# Substitutions in a nanobody against a DUF222 protein

The target is a DUF222 domain-containing protein from Actinomycetospora, possibly a single domain of it.

Target sequence: MGGLEAVDPAGLVGVEVIDYVRECHRARNRDTARFLTGLHEAGRTEAGRRQRRSVLDEFSGDEAAAALGWSRAMAARWLDLADDLLGRLPQVHAAMRGGDLDESKARVFSDWTRDLADDHAHQVC

Starting nanobody, numbered sequentially: QVQLAESGGGLVQAGGSLRLSCAASGRNFEILAMGWFRQAPGKERDFVAGIFWDVGITYYADSVKGRFTITRDNYKNTLYLQMDSLKPEDTAVYYCKGTLNDDVTGIIYDVWGQGTLVTVSS

All structures and binding outcomes here were predicted by a model, and none was measured.

## A33L/T99F

In the starting nanobody, the initial working design, Ala33 of CDR1 lay against target Phe109 and Trp112. Thr99 of CDR3 touched target Val108 and hydrogen-bonded to Trp112. The mutant was far less likely to bind, by the model, and could not be docked reliably. Crowding or the loss of threonine's hydroxyl may have been responsible.

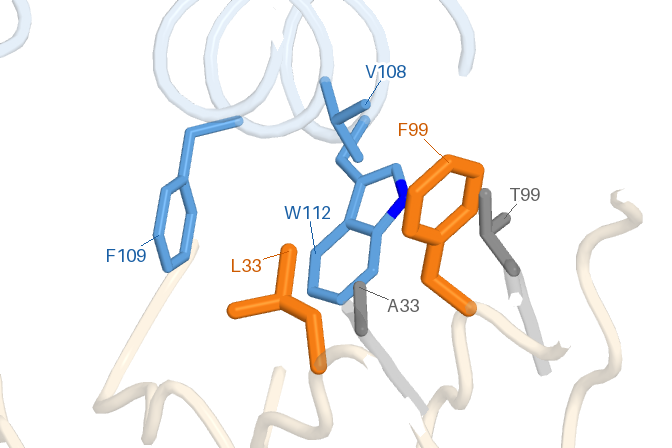
A33L/T99F near target Val108, Phe109 and Trp112, with old side chains gray, new ones orange and target residues blue. Throughout, dashed lines are the polar contacts of just the one model drawn; the text counts only contacts that most of the models share.

## I57N

Binder Ile57, in CDR2, rested against target Gln91 and Val92. With asparagine there, the design scored far below the working design, and its placement became uncertain. A polar amide probably could not reproduce isoleucine's close hydrophobic fit.

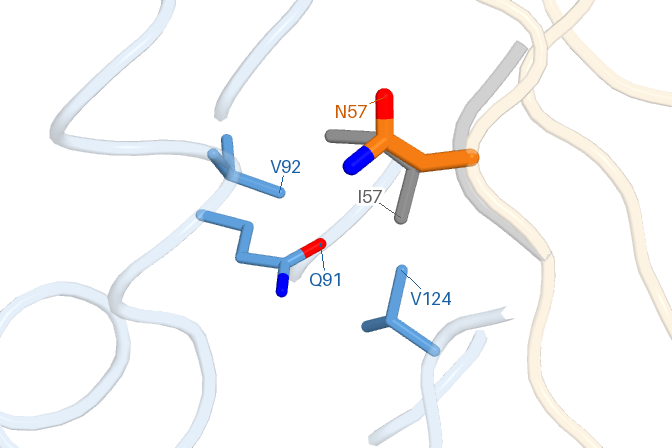
I57N overlaid on the earlier pose, with target Gln91, Val92 and Val124.

## G98W

Gly98 of CDR3 only grazed target Trp112. Replacing it was computed to be unfavorable. The tryptophan found no stable partner, although binder Phe52 gained target Leu101 and binder Tyr59 gained Phe109. These contacts did not explain the decline.

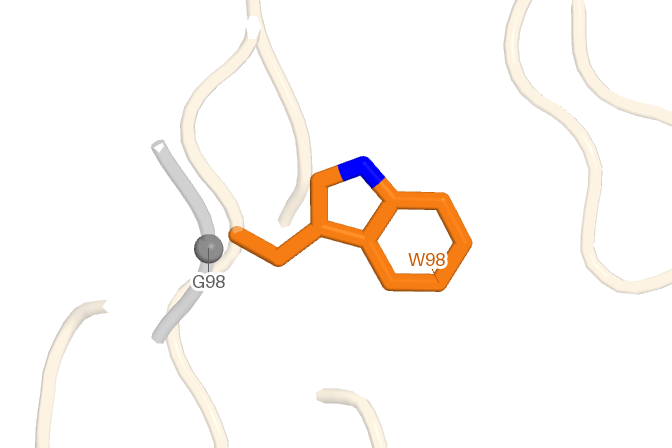
G98W, with no target residue close enough to draw.

## K97M

Binder Lys97, in CDR3, leaned against target Trp112. The methionine mutant came out behind in the prediction. Contact with the ring survived, but the nanobody shifted. Lysine's positive charge, which can interact favorably with an aromatic ring, may have mattered.

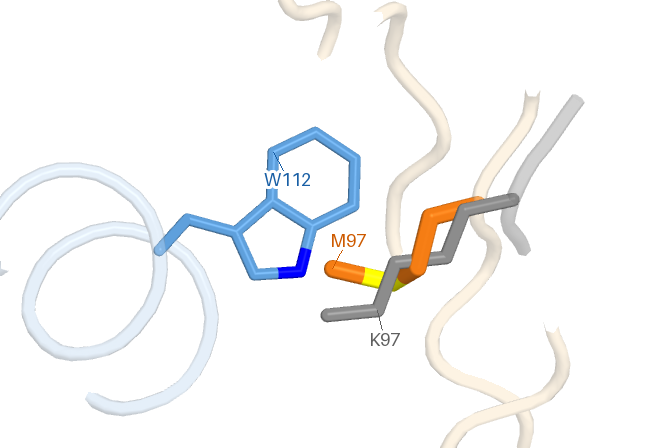
K97M beside target Trp112.

## Y59N

Tyr59 of CDR2 had no consistent target partner. Its substitution was expected to reduce affinity. Asn59 reached target Phe109, and the repositioned nanobody traded several contacts, losing the salt bridge from its Glu30 to target Lys105. A small amide may have suited this aromatic neighbor poorly.

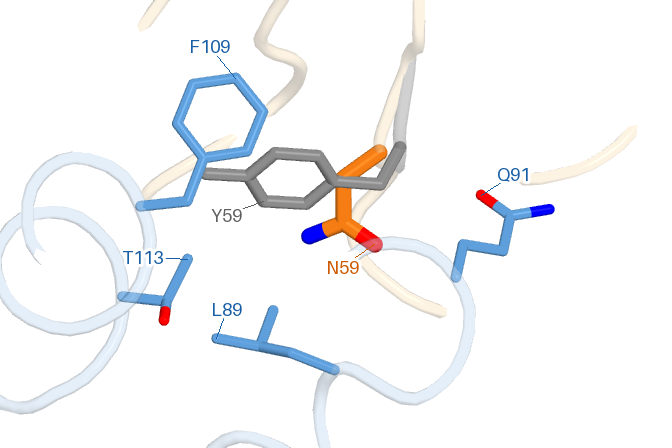
Y59N with target Leu89, Gln91, Phe109 and Thr113, the old binder overlaid on the new pose.

## L32F

Leu32 of CDR1 sat against target Val108. The mutant scored below the working design. Phe32 met target Lys105 instead, the nanobody moved, and its Glu30 salt bridge broke. The rigid ring probably fitted beside Val108 less well than leucine.

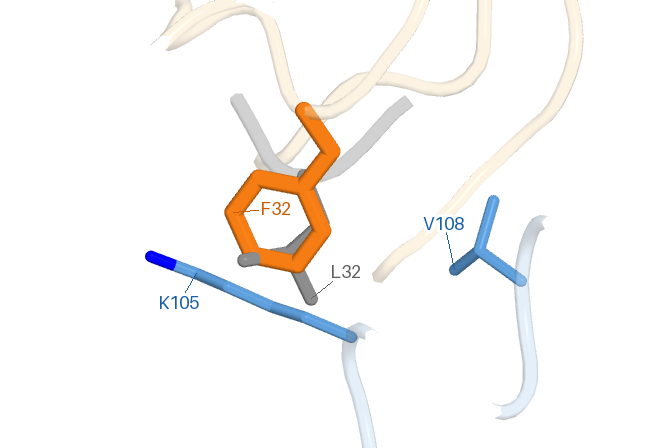
L32F with target Lys105 and Val108.

## E30S/G35L/I57W/Y59F

In CDR1, Glu30 paired with target Lys105 and Gly35 brushed Trp112. In CDR2, Ile57 met target Gln91 and Val92, while Tyr59 had no regular partner. Together, the substitutions were computed to be strongly unfavorable, leaving no dependable binding geometry. Replacing Ile57 was a plausible cause, but was not isolated here.

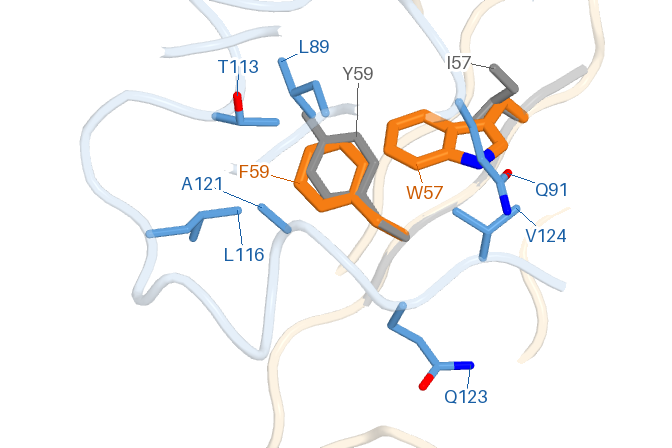
Y59F and I57W overlaid on the earlier pose, with target residues including Leu89, Gln91, Thr113 and Leu116.

## Y59R

Binder Tyr59, still without a lasting contact, became arginine. By the model, this mutant was less likely to bind. Arg59 merely skimmed target Arg88, Leu89, Gln91 and Thr113. As with asparagine, a strongly polar group may have been a poor match, here with possible repulsion from Arg88.

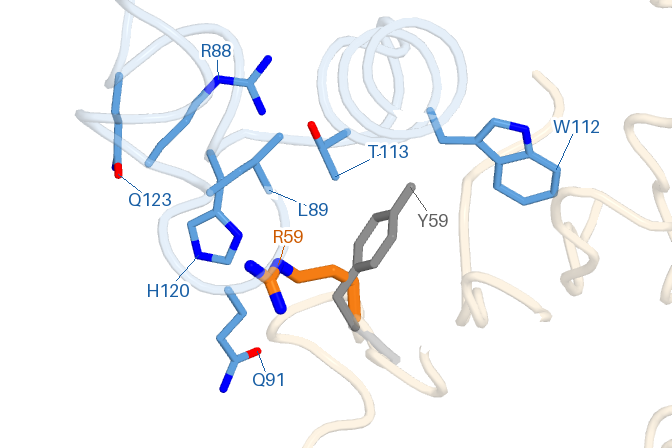
Y59R with target residues including Arg88, Leu89, Gln91 and Thr113.

## A33G/I57T/T58V/T99S

Binder Ala33 and Thr99 both touched target Trp112, along with Phe109 and Val108 respectively. In CDR2, Ile57 met target Gln91 and Val92, and Thr58 made no persistent contact. The mutant fell far behind in the prediction, with no trustworthy placement. Trimming three contacting side chains probably removed too much nonpolar surface.

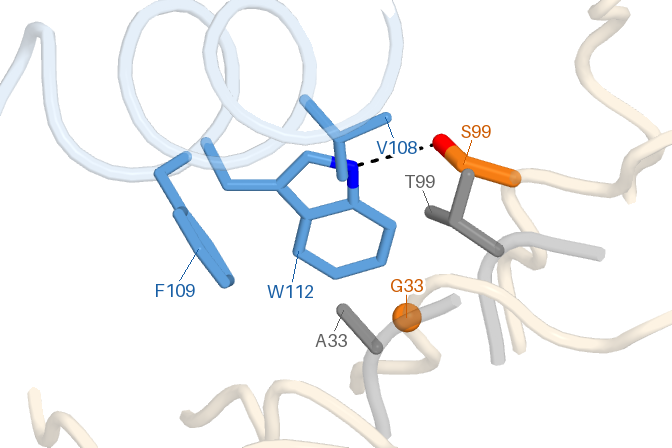
T99S and A33G with target Val108, Phe109 and Trp112.

## G35Q/G98V

Both binder glycines lay at the fringe of target Trp112. Replacing them was expected to reduce affinity sharply, and the model could not settle on a complex. The added side chains may have crowded the site or strained the nanobody's backbone.

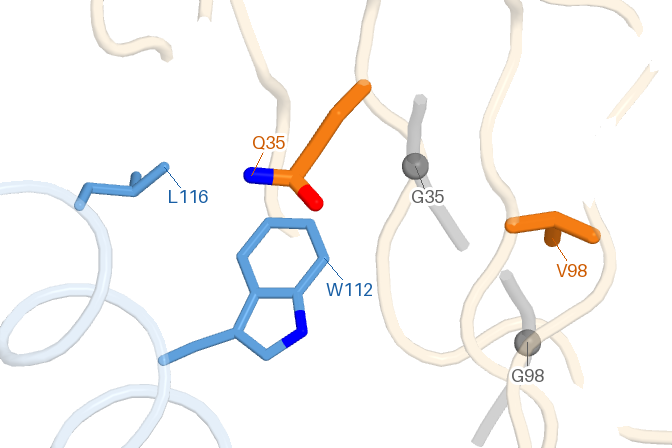
G35Q/G98V with target Trp112 and Leu116.

## I57V

This substitution removed one carbon from binder Ile57, the partner of target Gln91 and Val92. It scored far below the working design. The nanobody shifted and lost its Glu30 salt bridge, and Val57 only brushed target Ala95. Hydrophobicity alone was apparently insufficient without isoleucine's reach.

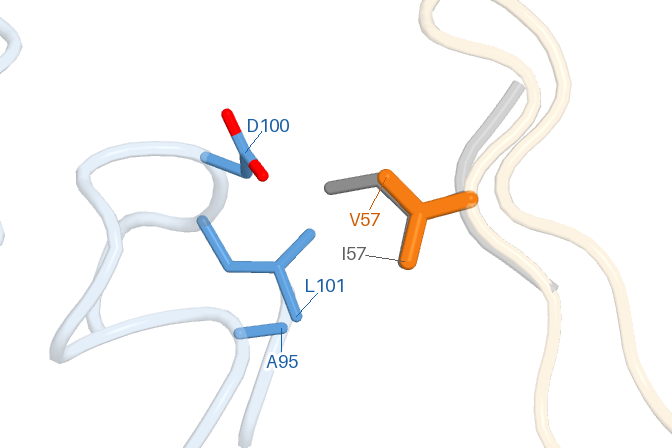
I57V with target Ala95, Asp100 and Leu101, the old binder overlaid on the new pose.

## E30Q/M34N/T58V/K97F

Binder Glu30 paired with target Lys105, Lys97 lay against Trp112, and Met34 of CDR1 grazed that same ring. Thr58 had no stable partner. The combination was computed to be unfavorable. In a shifted pose, Phe97 and Asn34 kept their predecessors' contacts, while Gln30 and Val58 held none. Losing the charge at 97 may again have contributed, though the substitutions could not be separated.

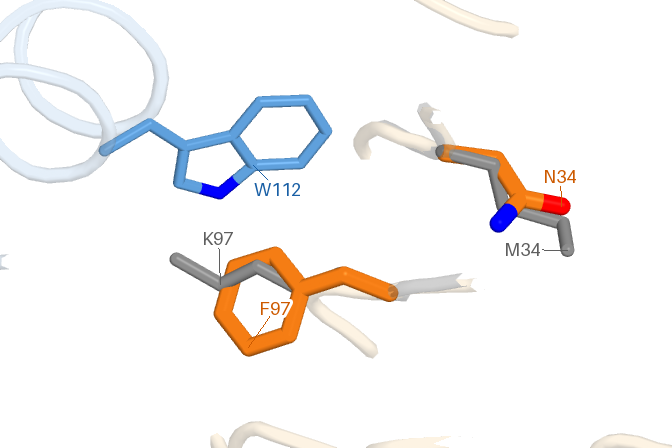
K97F and M34N with target Trp112, the old binder overlaid on the new pose.

## F52L

Phe52 of CDR2 contacted target Val92 and Phe109. The leucine mutant came out ahead in the prediction and became the working design. Leu52 kept both partners and added target Leu101. As the nanobody shifted, its Phe47, Val55 and Tyr59 gained target Thr113, Leu101 and Phe109 respectively, while Ala33 left Phe109 and the Glu30 salt bridge opened. The smaller, more flexible side chain probably let CDR2 settle better against this hydrophobic patch.

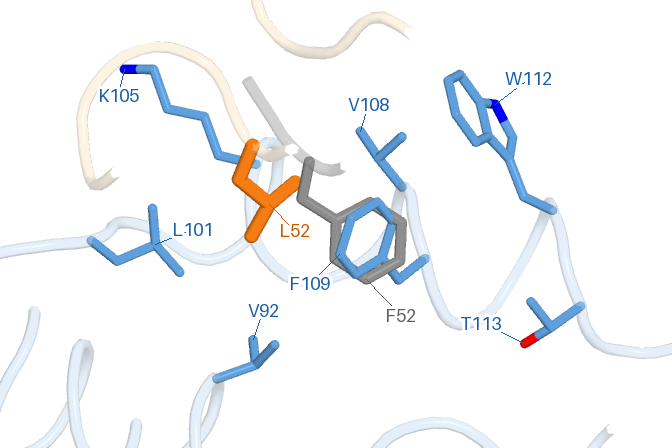
F52L with target residues including Val92, Leu101 and Phe109.

## A33V/D54S

Binder Ala33 now touched target Val108 and Trp112. Asp54 of CDR2, originally salt-bridged to target Lys105, only grazed it. The pair of substitutions was expected to enhance affinity, and both were carried forward. Val33 added target Phe109, and Ser54 lightly touched Leu101 and Lys105. Binder Leu52 gained Lys105, while Phe47 lost Thr113. Valine may have filled a small hydrophobic gap, but neither substitution was tested alone.

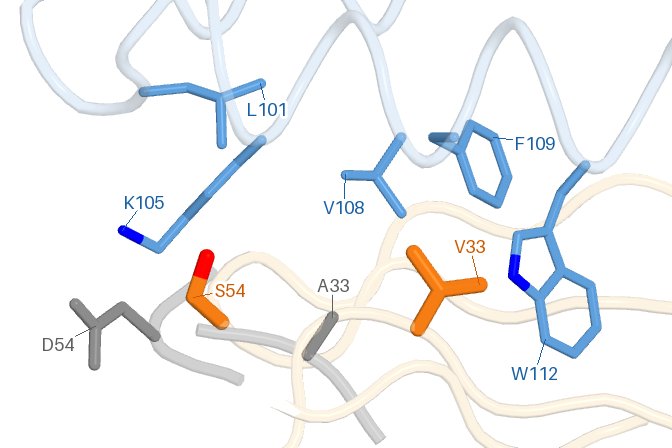
A33V/D54S with target Leu101, Lys105, Val108, Phe109 and Trp112.

## G50M/Y59L/L100V/N101L

In CDR2, Gly50 brushed target Phe109, and Tyr59 by now lay against Leu89, Phe109 and Thr113. The binder's Leu100 and Asn101, in CDR3, had no steady partners. This mutant was more likely to bind, by the model, and became the working design with all four substitutions.

Met50 nestled against target Phe109, Trp112 and Thr113, which Leu59 touched only lightly, at Phe109 and Thr113. Binder Ser54 closed on target Lys105, while the CDR3 replacements remained unengaged. Methionine may have filled empty space along the target helix, with leucine making room, although their shares of the gain were unresolved.

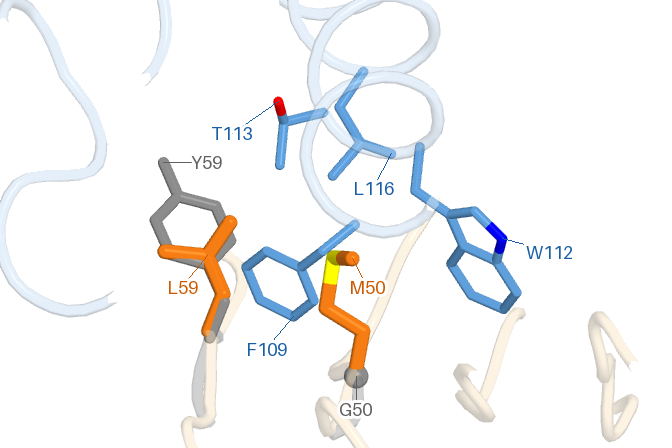
Y59L and G50M with target Phe109, Trp112, Thr113 and Leu116, the old binder overlaid on the new pose.

## E30R

Binder Glu30 had regained its salt bridge to target Lys105. Reversing the charge left the prediction essentially unchanged, and the substitution was not kept. Arg30 found no consistent partner, and binder Ser54 lost its hold on Lys105. The salt bridge apparently contributed little in this design.

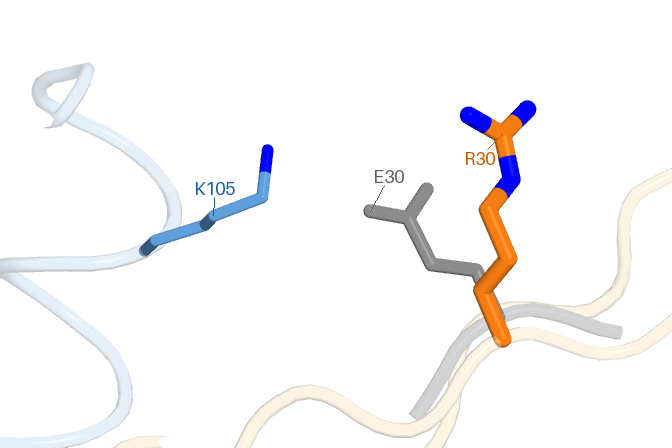
E30R with target Lys105.

## What the predictions favor

The best design carried A33V/G50M/F52L/D54S/Y59L/L100V/N101L. It scored far above the starting nanobody, and its interface was modelled with confidence.

Final sequence: QVQLAESGGGLVQAGGSLRLSCAASGRNFEILVMGWFRQAPGKERDFVAMILWSVGITLYADSVKGRFTITRDNYKNTLYLQMDSLKPEDTAVYYCKGTVLDDVTGIIYDVWGQGTLVTVSS

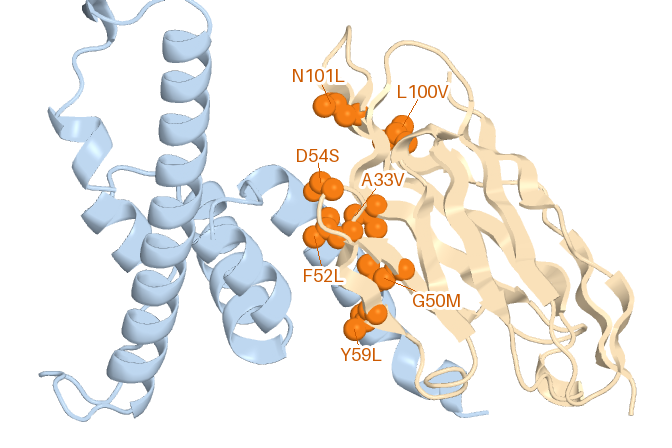
The final complex, with the target pale blue, the binder pale orange and side chains that differ from the start as orange spheres.

The predictions favor close nonpolar packing around the target's helical Val108, Phe109 and Trp112. On the binder, this came from Leu32, a modestly sized Val33, a flexible Met50 and framework Phe37, together with Lys97 and the hydrogen-bonding Thr99. Framework Phe47 and Asp46 extended the interface to target Leu116 and Gln123.

Toward target Gln91, Val92 and Leu101, the model prefers aliphatic side chains in CDR2: leucine over phenylalanine at 52, supported by Val55, and isoleucine at 57, where even valine was costly. Acidic partners for target Lys105 appear dispensable.

The predictions disfavor replacing binder Ile57 or Lys97, placing phenylalanine at 32 or tryptophan at 98, and putting asparagine or arginine at 59. Enlarging Gly35 and altering Thr99 also look risky, although those substitutions were tested only in combination with others.